# Fitting a minibinder to a Panacea domain

How does a small protein hold on to a surface that mixes charged, polar and aromatic groups? This site, on an antitoxin SocA-like Panacea domain-containing protein from Halobacteria, presents lysines and arginines alongside threonines, tyrosines and exposed backbone. Covering a polar group costs it contact with water, so a binder has to balance burial against hydrogen bonding and charge.

The target sequence is: MPGKAKLNDMIEYLVSHFSGNALTRTKLVKLLYLADRESYIARDRQISNLNYIKYHYGPYSEDIVDTLQEMDGDKIRELSGRSSNGTYYRYEANSDYEGSTLTREERAILKQVLREFEDTQTKQLVETVYDLDDLDSIEKYTPLLQDTNVNVEQRAVNS

The starting binder, 84 residues long, is: MRASIEARGVLLEIVLYTEGGKNLARATVYTAEGEKHVFDIDKENKDEKFKELHKVLDENGAMKNDDAADFIYNFVIEMEKFLQ

Predicted starting complex, target first:
């Protein structure tokens, strides 16, 4: 699947180049969405082939979590924190970035998204994502990054 | 299944259980001020209960901790799957 190789490389890129405090799973999901959104606006297509839906806290795709589980222990490492029986997730690189399927333009988009948001608190990142396309007005389970629901004048990053 | 997290003086405890053939959840929030908030969640009320739970957590500062926010966001997804 062409978009699957892209997704793996996007995750590797973000995890290996992240220099903020904590790359949580939620933050990683939103960074992936923001990169795909920027690509959709700039090029009429996402970088990945993910199908994002409006979920409880904005854009979501189960394929991201499945892919993170597949990649854990190879190019990336999943770290979990404990508090009694609860789990939260952080991600770190196991190696330098070696992805080969991203174009220079796609890497530039990912770099811009990281520079804009890598120091943003997870709560604030979710709020920013909601504001870009007025997600409060969109029903849960609605496919996102569609012509009918992307506000192309609202850019998450400055070029 | 039981899960908990503590952040900024707030303790959230969550229990997923089955009773009478129904999948149910209970979320309990203990605030730094000593308040206790209990949310009994089922398939029909989950969207409203998730909003109420989030409001209490947010008003008490729990969502300002990135790890706590991540736990809460992921666990809401897990609760919804369980309650289906």
């Amino acid at each position: 699947m062409p978009g699957k190789a892209k997704l793996n490389d996007m995750i590797e890129y973000l995890v290996s180049h992240f220099s903020g405090n904590a790359l949580t799973r939620t933050k990683l999901v939103k960074l992936l969405y923001l990169a795909d959104r920027e690509s959709y606006i700039a090029r009429d297509r996402q970088i990945s082939n993910l199908n994002y839906i409006k979920y409880h806290y904005g854009p979501y795709s189960e394929d991201i979590v499945d892919t993170l589980q597949e990649m854990d222990g190879d190019k990336i490492r999943e770290l979990s924190g404990r508090s009694s029986n609860g789990t939260y997730y952080r991600y770190e690189a196991n190696s330098d970035y070696e992805g080969s399927t991203l174009t220079r333009e796609e890497r530039a988009i990912l770099k811009q998204v990281l520079r804009e948001f890598e120091d943003t608190q997870t709560k604030q990142l979710v709020e920013t994502v909601y504001d870009l396309d007025d997600l409060d007005s969109i029903e849960k389970y609605t496919p996102l990054l569609q012509d009918t629901n992307v506000n192309v004048e609202q850019r998450a990053v400055n070029s | 299944m039981r899960a908990s997290i503590e952040a900024r003086g707030v303790l959230l405890e969550i229990v997923l259980y089955t009773e009478g053939g129904k999948n149910l959840a209970r979320a309990t929030v203990y605030t730094a001020e000593g308040e206790k908030h209990v949310f009994d969640i089922d398939k029909e009320n989950k969207d409203e209960k998730f909003k109420e739970l989030h409001k209490v957590l947010d008003e008490n500062g729990a969502m300002k901790n990135d790890d706590a926010a991540d736990f809460i966001y992921n666990f809401v997804i897990e609760m919804e799957k369980f309650l289906q």

The binder lays its second helix, including D66 through K81, across the site, with further contacts from the preceding loop, the first helix and the first strand. All structures here are computed, and each verdict on binding is a prediction from a modelled interface, not a measurement. Every swap is made in the binder, and every variant is built on the running best and compared with it.

## The binder's loop and second helix

What happens when K64E and E80D are made together? Predicted binding is stronger, and this variant becomes the running best. In the loop, E64 keeps the backbone hydrogen bond to target Q121 and adds a salt bridge to target K123. In the second helix, the shorter D80 gives up glutamate's links to target K140 and Y141, keeps the hydrogen bond to H56 and gains one to Y55. Binder K46 also no longer sits near the like charge of target K140. Better charge matching may explain the gain, but neither swap can be credited alone.

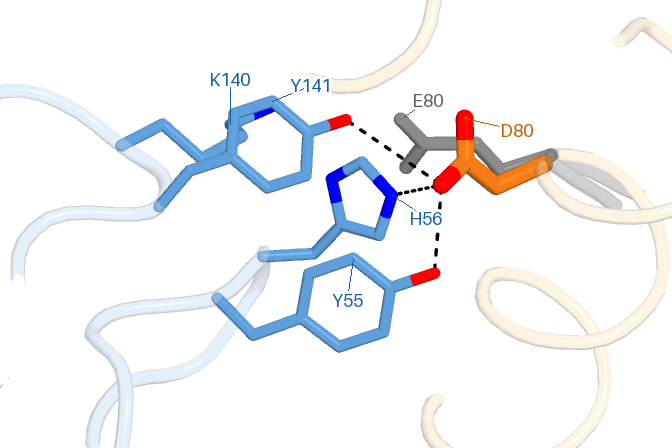
E80D beside target Y55, H56, K140 and Y141, with the old side chain gray, the new one orange and target residues blue. Each close-up shows one of several predicted models, with close polar atoms joined by dashes; the description keeps to bonds found in a majority of the models.

How does I77M, in the second helix, fare? The modelled interaction gets weaker, so I77 stays. Methionine rests against the same target rings, Y55 and Y60, but binder D70 loses its contact with target Y88 and its hydrogen bond to the R25 backbone. The compact, branched isoleucine may seat the helix better than a longer, flexible chain.

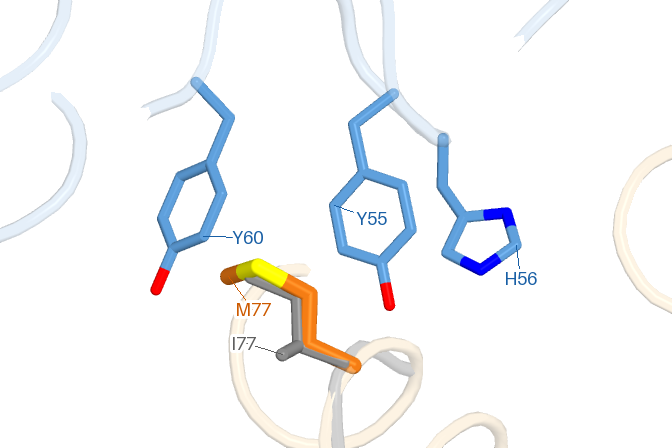
I77M beside target Y55, H56 and Y60.

What does D67I do, near the start of that helix? Predicted binding is about the same, and D67 is kept. Aspartate lies against target Y88 and forms a salt bridge with R90, while isoleucine touches both without a charge. Either the salt bridge contributes little or nonpolar contact makes up for it.

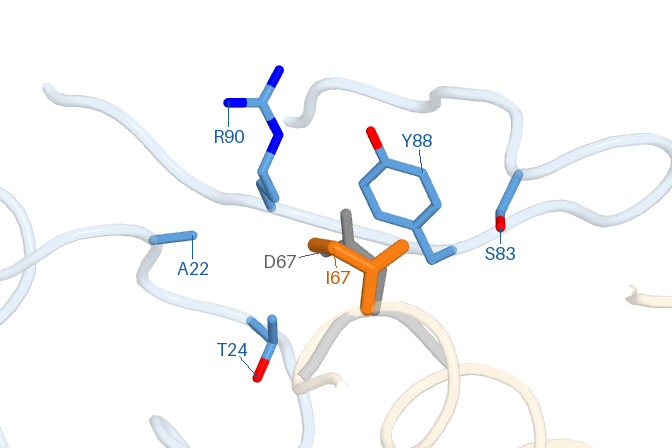
D67I near target T24, Y88 and R90.

## Around target H56, T26 and K27

Suppose F50H in the first helix is paired with D66K in the second: what follows? The result is a large predicted loss, and neither swap is kept. In the running best, F50 leans on target H56, while D66 forms a salt bridge with target K27 and hydrogen bonds with T122. The variant cannot be placed reliably on the target, so its contacts are unknown. A lysine facing K27 would plausibly be repelled, though F50H may share the blame.

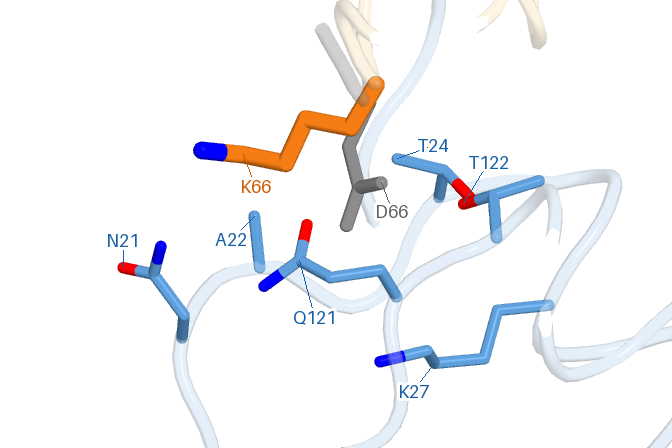
D66K near target K27, Q121 and T122.

What is the effect of D80I alone? It is expected to reduce affinity sharply, so D80 stays. Isoleucine still touches target H56, but its side chain cannot make aspartate's hydrogen bonds to Y55 and H56. Binder F50 also loses contact with H56. This part of the target appears to need a polar partner, which hydrocarbon bulk does not replace.

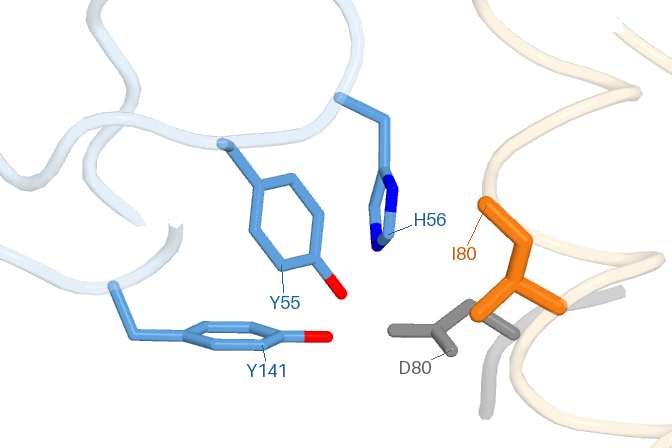
D80I beside target Y55, H56 and Y141.

How do E64Y and D70F behave together? The variant underperforms badly in silico and is set aside. It has no dependable bound arrangement, so only the old contacts offer clues. Tyrosine cannot reproduce the salt bridge from E64 to target K123. D70 hydrogen bonds to the target backbone at R25, T26 and Y89, and to the T26 side chain. A carboxylate suits the backbone NH groups exposed at the start of a helix, whereas phenylalanine would probably crowd them. That is a plausible cause, although the swaps are not tested apart.

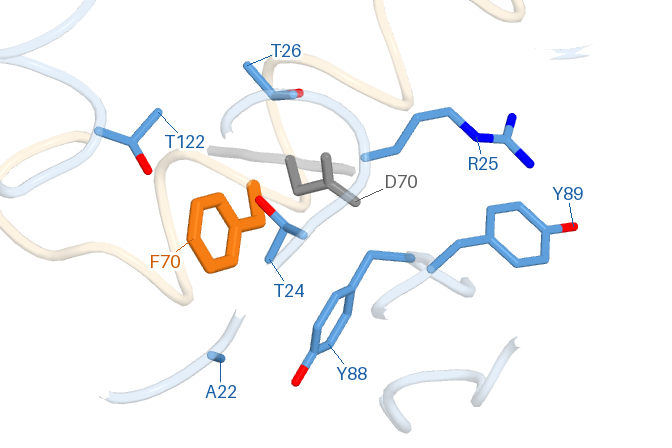
D70F among target T24, R25, T26, Y88 and Y89.

## Along the target loop at T87 and Y88

What comes of F71N, in the second helix? The modelled interaction is essentially unchanged, and F71 remains. Phenylalanine lies against target G86 and T87. Asparagine keeps those contacts, reaches Y88 and hydrogen bonds to the backbone of T87 and Y88, while binder D70 loses its bond to the target R25 backbone. The gains and losses may simply cancel.

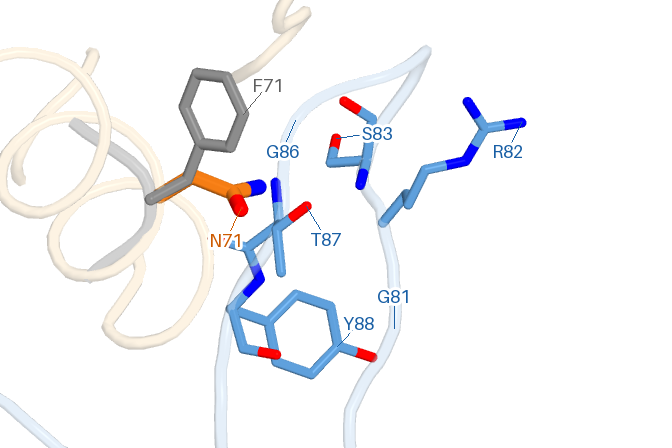
F71N beside target G86, T87 and Y88.

And what of F71H at the same position? Predicted binding holds level, leaving the running best as it is. Histidine touches target T87 and hydrogen bonds to its backbone, but leaves G86. Elsewhere, binder D70 loses contact with target Y88, and binder Y73 with target T122. Position 71 seems able to meet this loop through either nonpolar contact or hydrogen bonding.

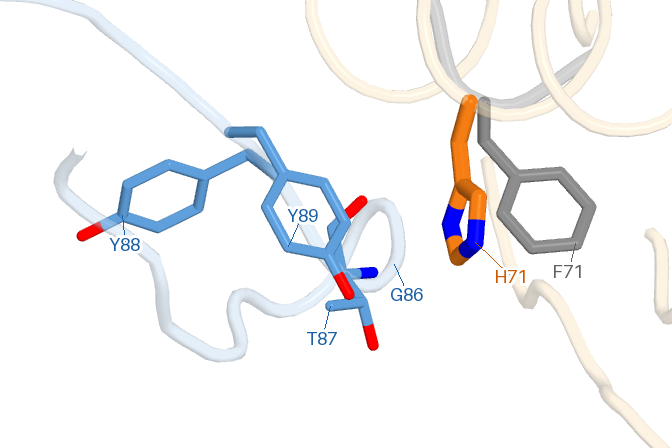
F71H beside target G86, T87, Y88 and Y89.

How does D67Y compare with the running best? The two perform alike in silico, so D67 stays. Tyrosine gives up the salt bridge to target R90 and spreads over A22, T24 and Y88. Binder S4 gains a backbone hydrogen bond with target G86 and binder D47 rests against target K140, while binder N74 parts from target Y89. As with isoleucine, the charge at position 67 looks replaceable.

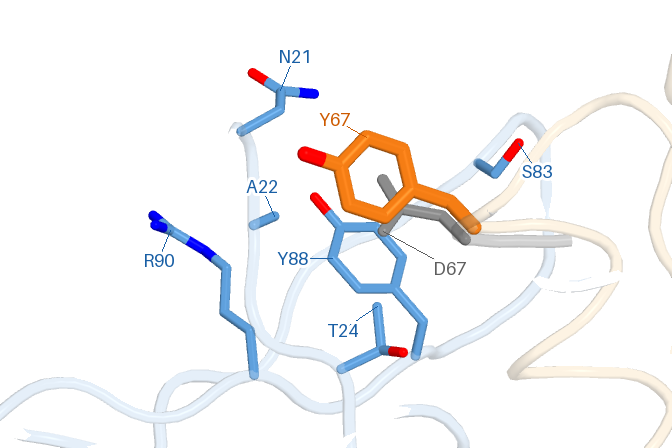
D67Y near target A22, T24, Y88 and R90.

What does F71P bring? Predicted binding is weaker, and the swap is dropped. Proline touches more of the target loop, from N85 through Y88, and the binder's first strand gains contacts with target S84 and N85. However, binder E64 and D70 lose their hydrogen bonds to target Q121 and R25 respectively, and binder Y73 leaves target V126. Since asparagine and histidine are tolerated here, the likely trouble is proline's disturbance of the helical backbone.

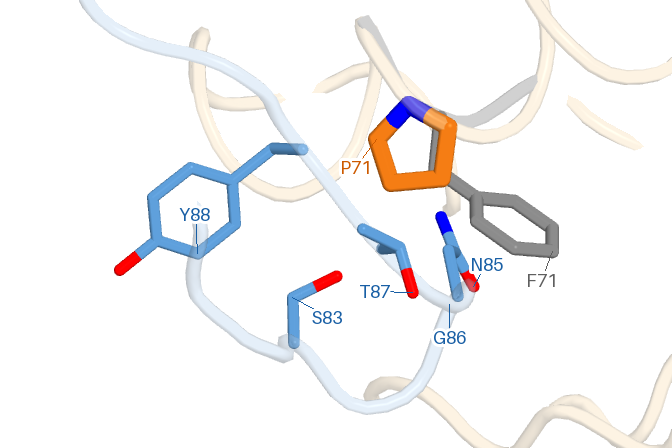
F71P beside target N85, G86, T87 and Y88.

## The binder's first helix and first strand

What is predicted for H54E, in the first helix? The modelled interaction gets weaker, so H54 is retained. Histidine both rests against target Y57 and hydrogen bonds to it. Glutamate keeps the contact but loses the bond, which may leave a charge poorly compensated beside the aromatic ring.

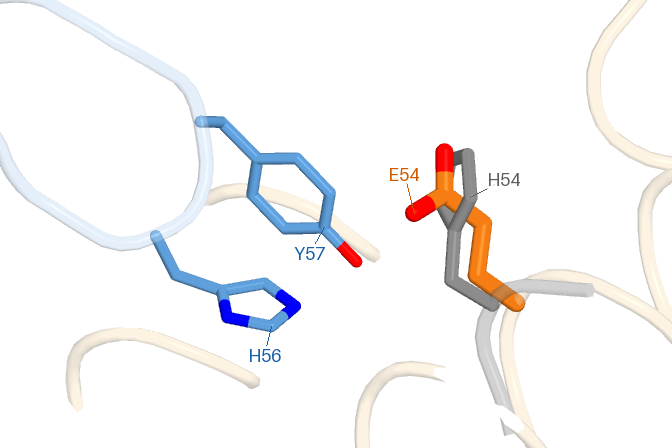
H54E beside target H56 and Y57.

What if F50M accompanies D66K? Predicted binding is far weaker, and both swaps are discarded. No trustworthy placement emerges to show whether methionine takes over the contact of F50 with target H56, or where the lysine goes. Both variants containing D66K suffer large predicted losses, which casts suspicion on reversing the charge beside target K27. Both also remove F50, however, so the cause is not isolated.

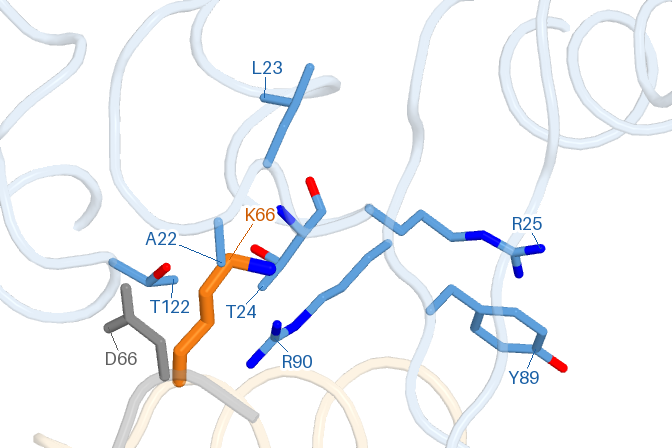
D66K, with the variant laid onto the earlier design's pose, near target T24, R25, R90 and T122.

How does the first strand respond to I5N? There is no clear predicted change, and I5 stays. Isoleucine touches target S83, whereas asparagine hydrogen bonds to it. A small polar residue such as serine can apparently accommodate either neighbor.

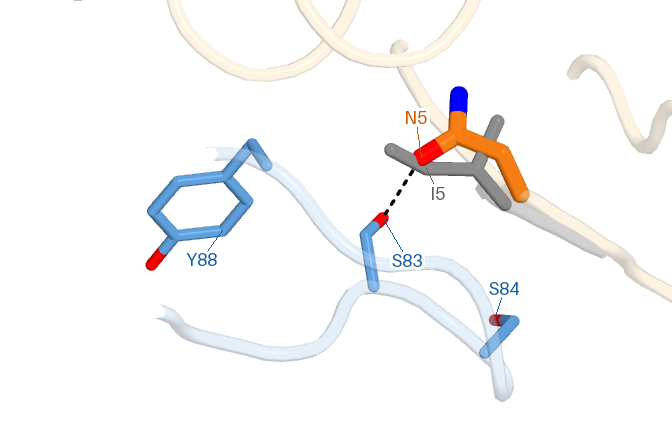
I5N beside target S83, S84 and Y88.

## The second helix near target Y57 and T87

What follows from I72L, which only moves a side-chain branch? It gives a predicted gain and joins the running best. Both residues merely graze target Y57, so the direct contact does not explain the result. Elsewhere, binder I5 now meets target Y88 and binder F75 meets target T87. Leucine, which generally suits helices better than isoleucine, may act indirectly by adjusting how the binder sits.

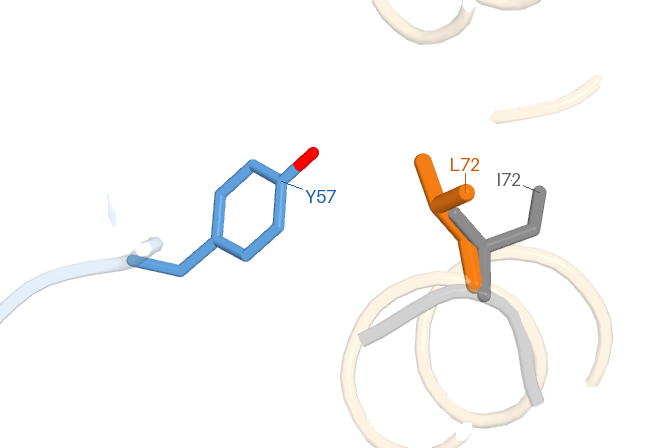
I72L near target Y57.

With L72 in place, what does F75M do? The swap is expected to enhance affinity and is carried forward. Phenylalanine and methionine both lie against target T87, so the contacts offer no clear reason. A flexible chain may fit around the small threonine more comfortably than a rigid ring.

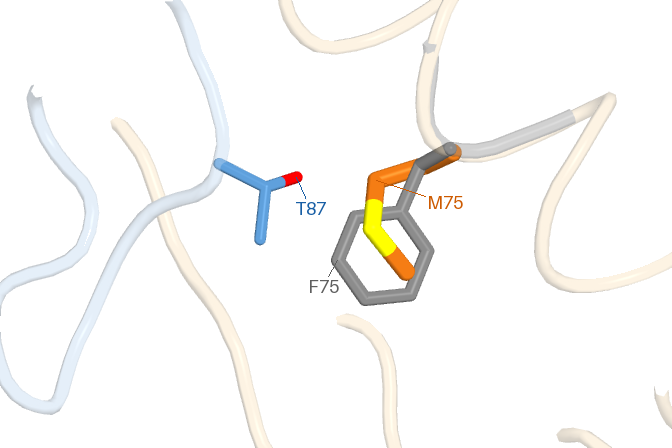
F75M beside target T87.

How does V76E fare, one position along? The modelled interaction gets much weaker, so V76 stays. Valine nestles against target H56 and Y57. Glutamate still touches Y57 and even hydrogen bonds to it, but loses H56. The new bond probably cannot repay the cost of drawing a charge out of water and placing it against these rings.

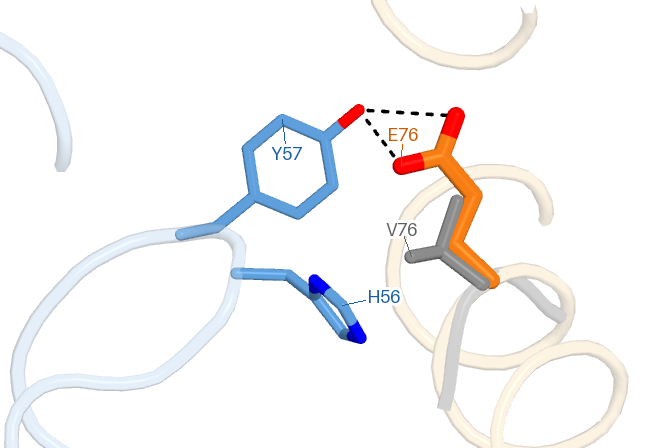
V76E beside target H56 and Y57.

What results from combining A69Q with D80T? The pair brings a large predicted loss and is not kept. Alanine touches target T122, while the longer glutamine also reaches K123 and hydrogen bonds to its backbone. Threonine keeps the hydrogen bond to target H56 but loses the one to Y55. Binder H54 gains a hydrogen bond to target Y57, yet binder D66 loses its salt bridge to target K27. The missing carboxylate at position 80 could be responsible, in keeping with D80I, as could crowding at position 69.

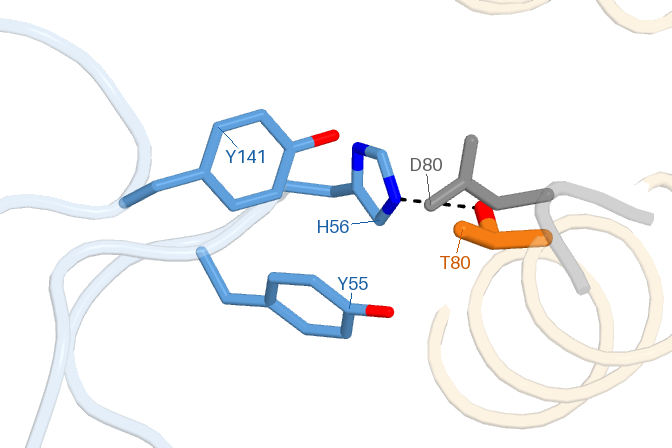
D80T beside target Y55, H56 and Y141.

What happens with L72M? Predicted binding is about level, and L72 remains. Methionine, like leucine, only brushes target Y57, and binder H54 gains a hydrogen bond to that tyrosine without clear benefit. Both side chains lack isoleucine's branch next to the backbone, which fits an indirect role through the helix.

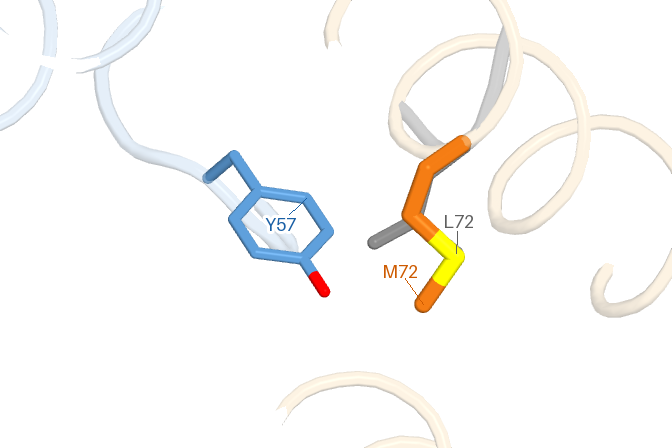
L72M near target Y57.

## The whole interface

The best design overall carries K64E, I72L, F75M and E80D. It far outperforms the start in silico, and its interface is predicted with confidence.

Its sequence is: MRASIEARGVLLEIVLYTEGGKNLARATVYTAEGEKHVFDIDKENKDEKFKELHKVLDENGAMENDDAADFLYNMVIEMDKFLQ

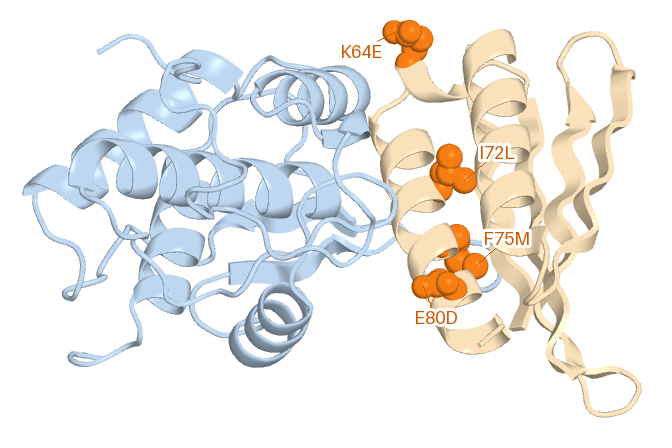
The final complex, with the target pale blue, the binder pale orange and side chains that differ from the start as orange spheres.

The predictions favor a binder helix that offers carboxylates to the target's polar groups: D66 at K27 and T122, D70 at the backbone around R25 and T26, and D80 at Y55 and H56. Binder E64 adds a charge partner for target K123. Of these acids, only D80 is tested alone, so the case for the others rests on contacts and paired swaps.

Against the target's rings, the predictions favor compact nonpolar side chains at binder positions 76 and 77, and histidine over glutamate at 54. Binder F50 and Y73 also cover this region, though neither is varied alone. Leucine or methionine suits position 72, and methionine suits 75. Positions 5, 67 and 71 accept both polar and nonpolar residues.

The predictions argue against a charge at 76, methionine at 77, a hydrocarbon side chain at 80 and proline at 71. With less certainty, they also argue against lysine at 66 and a bulky ring at 70. An added contact is no guarantee of stronger predicted binding, especially when the same swap disturbs the helix's existing polar contacts.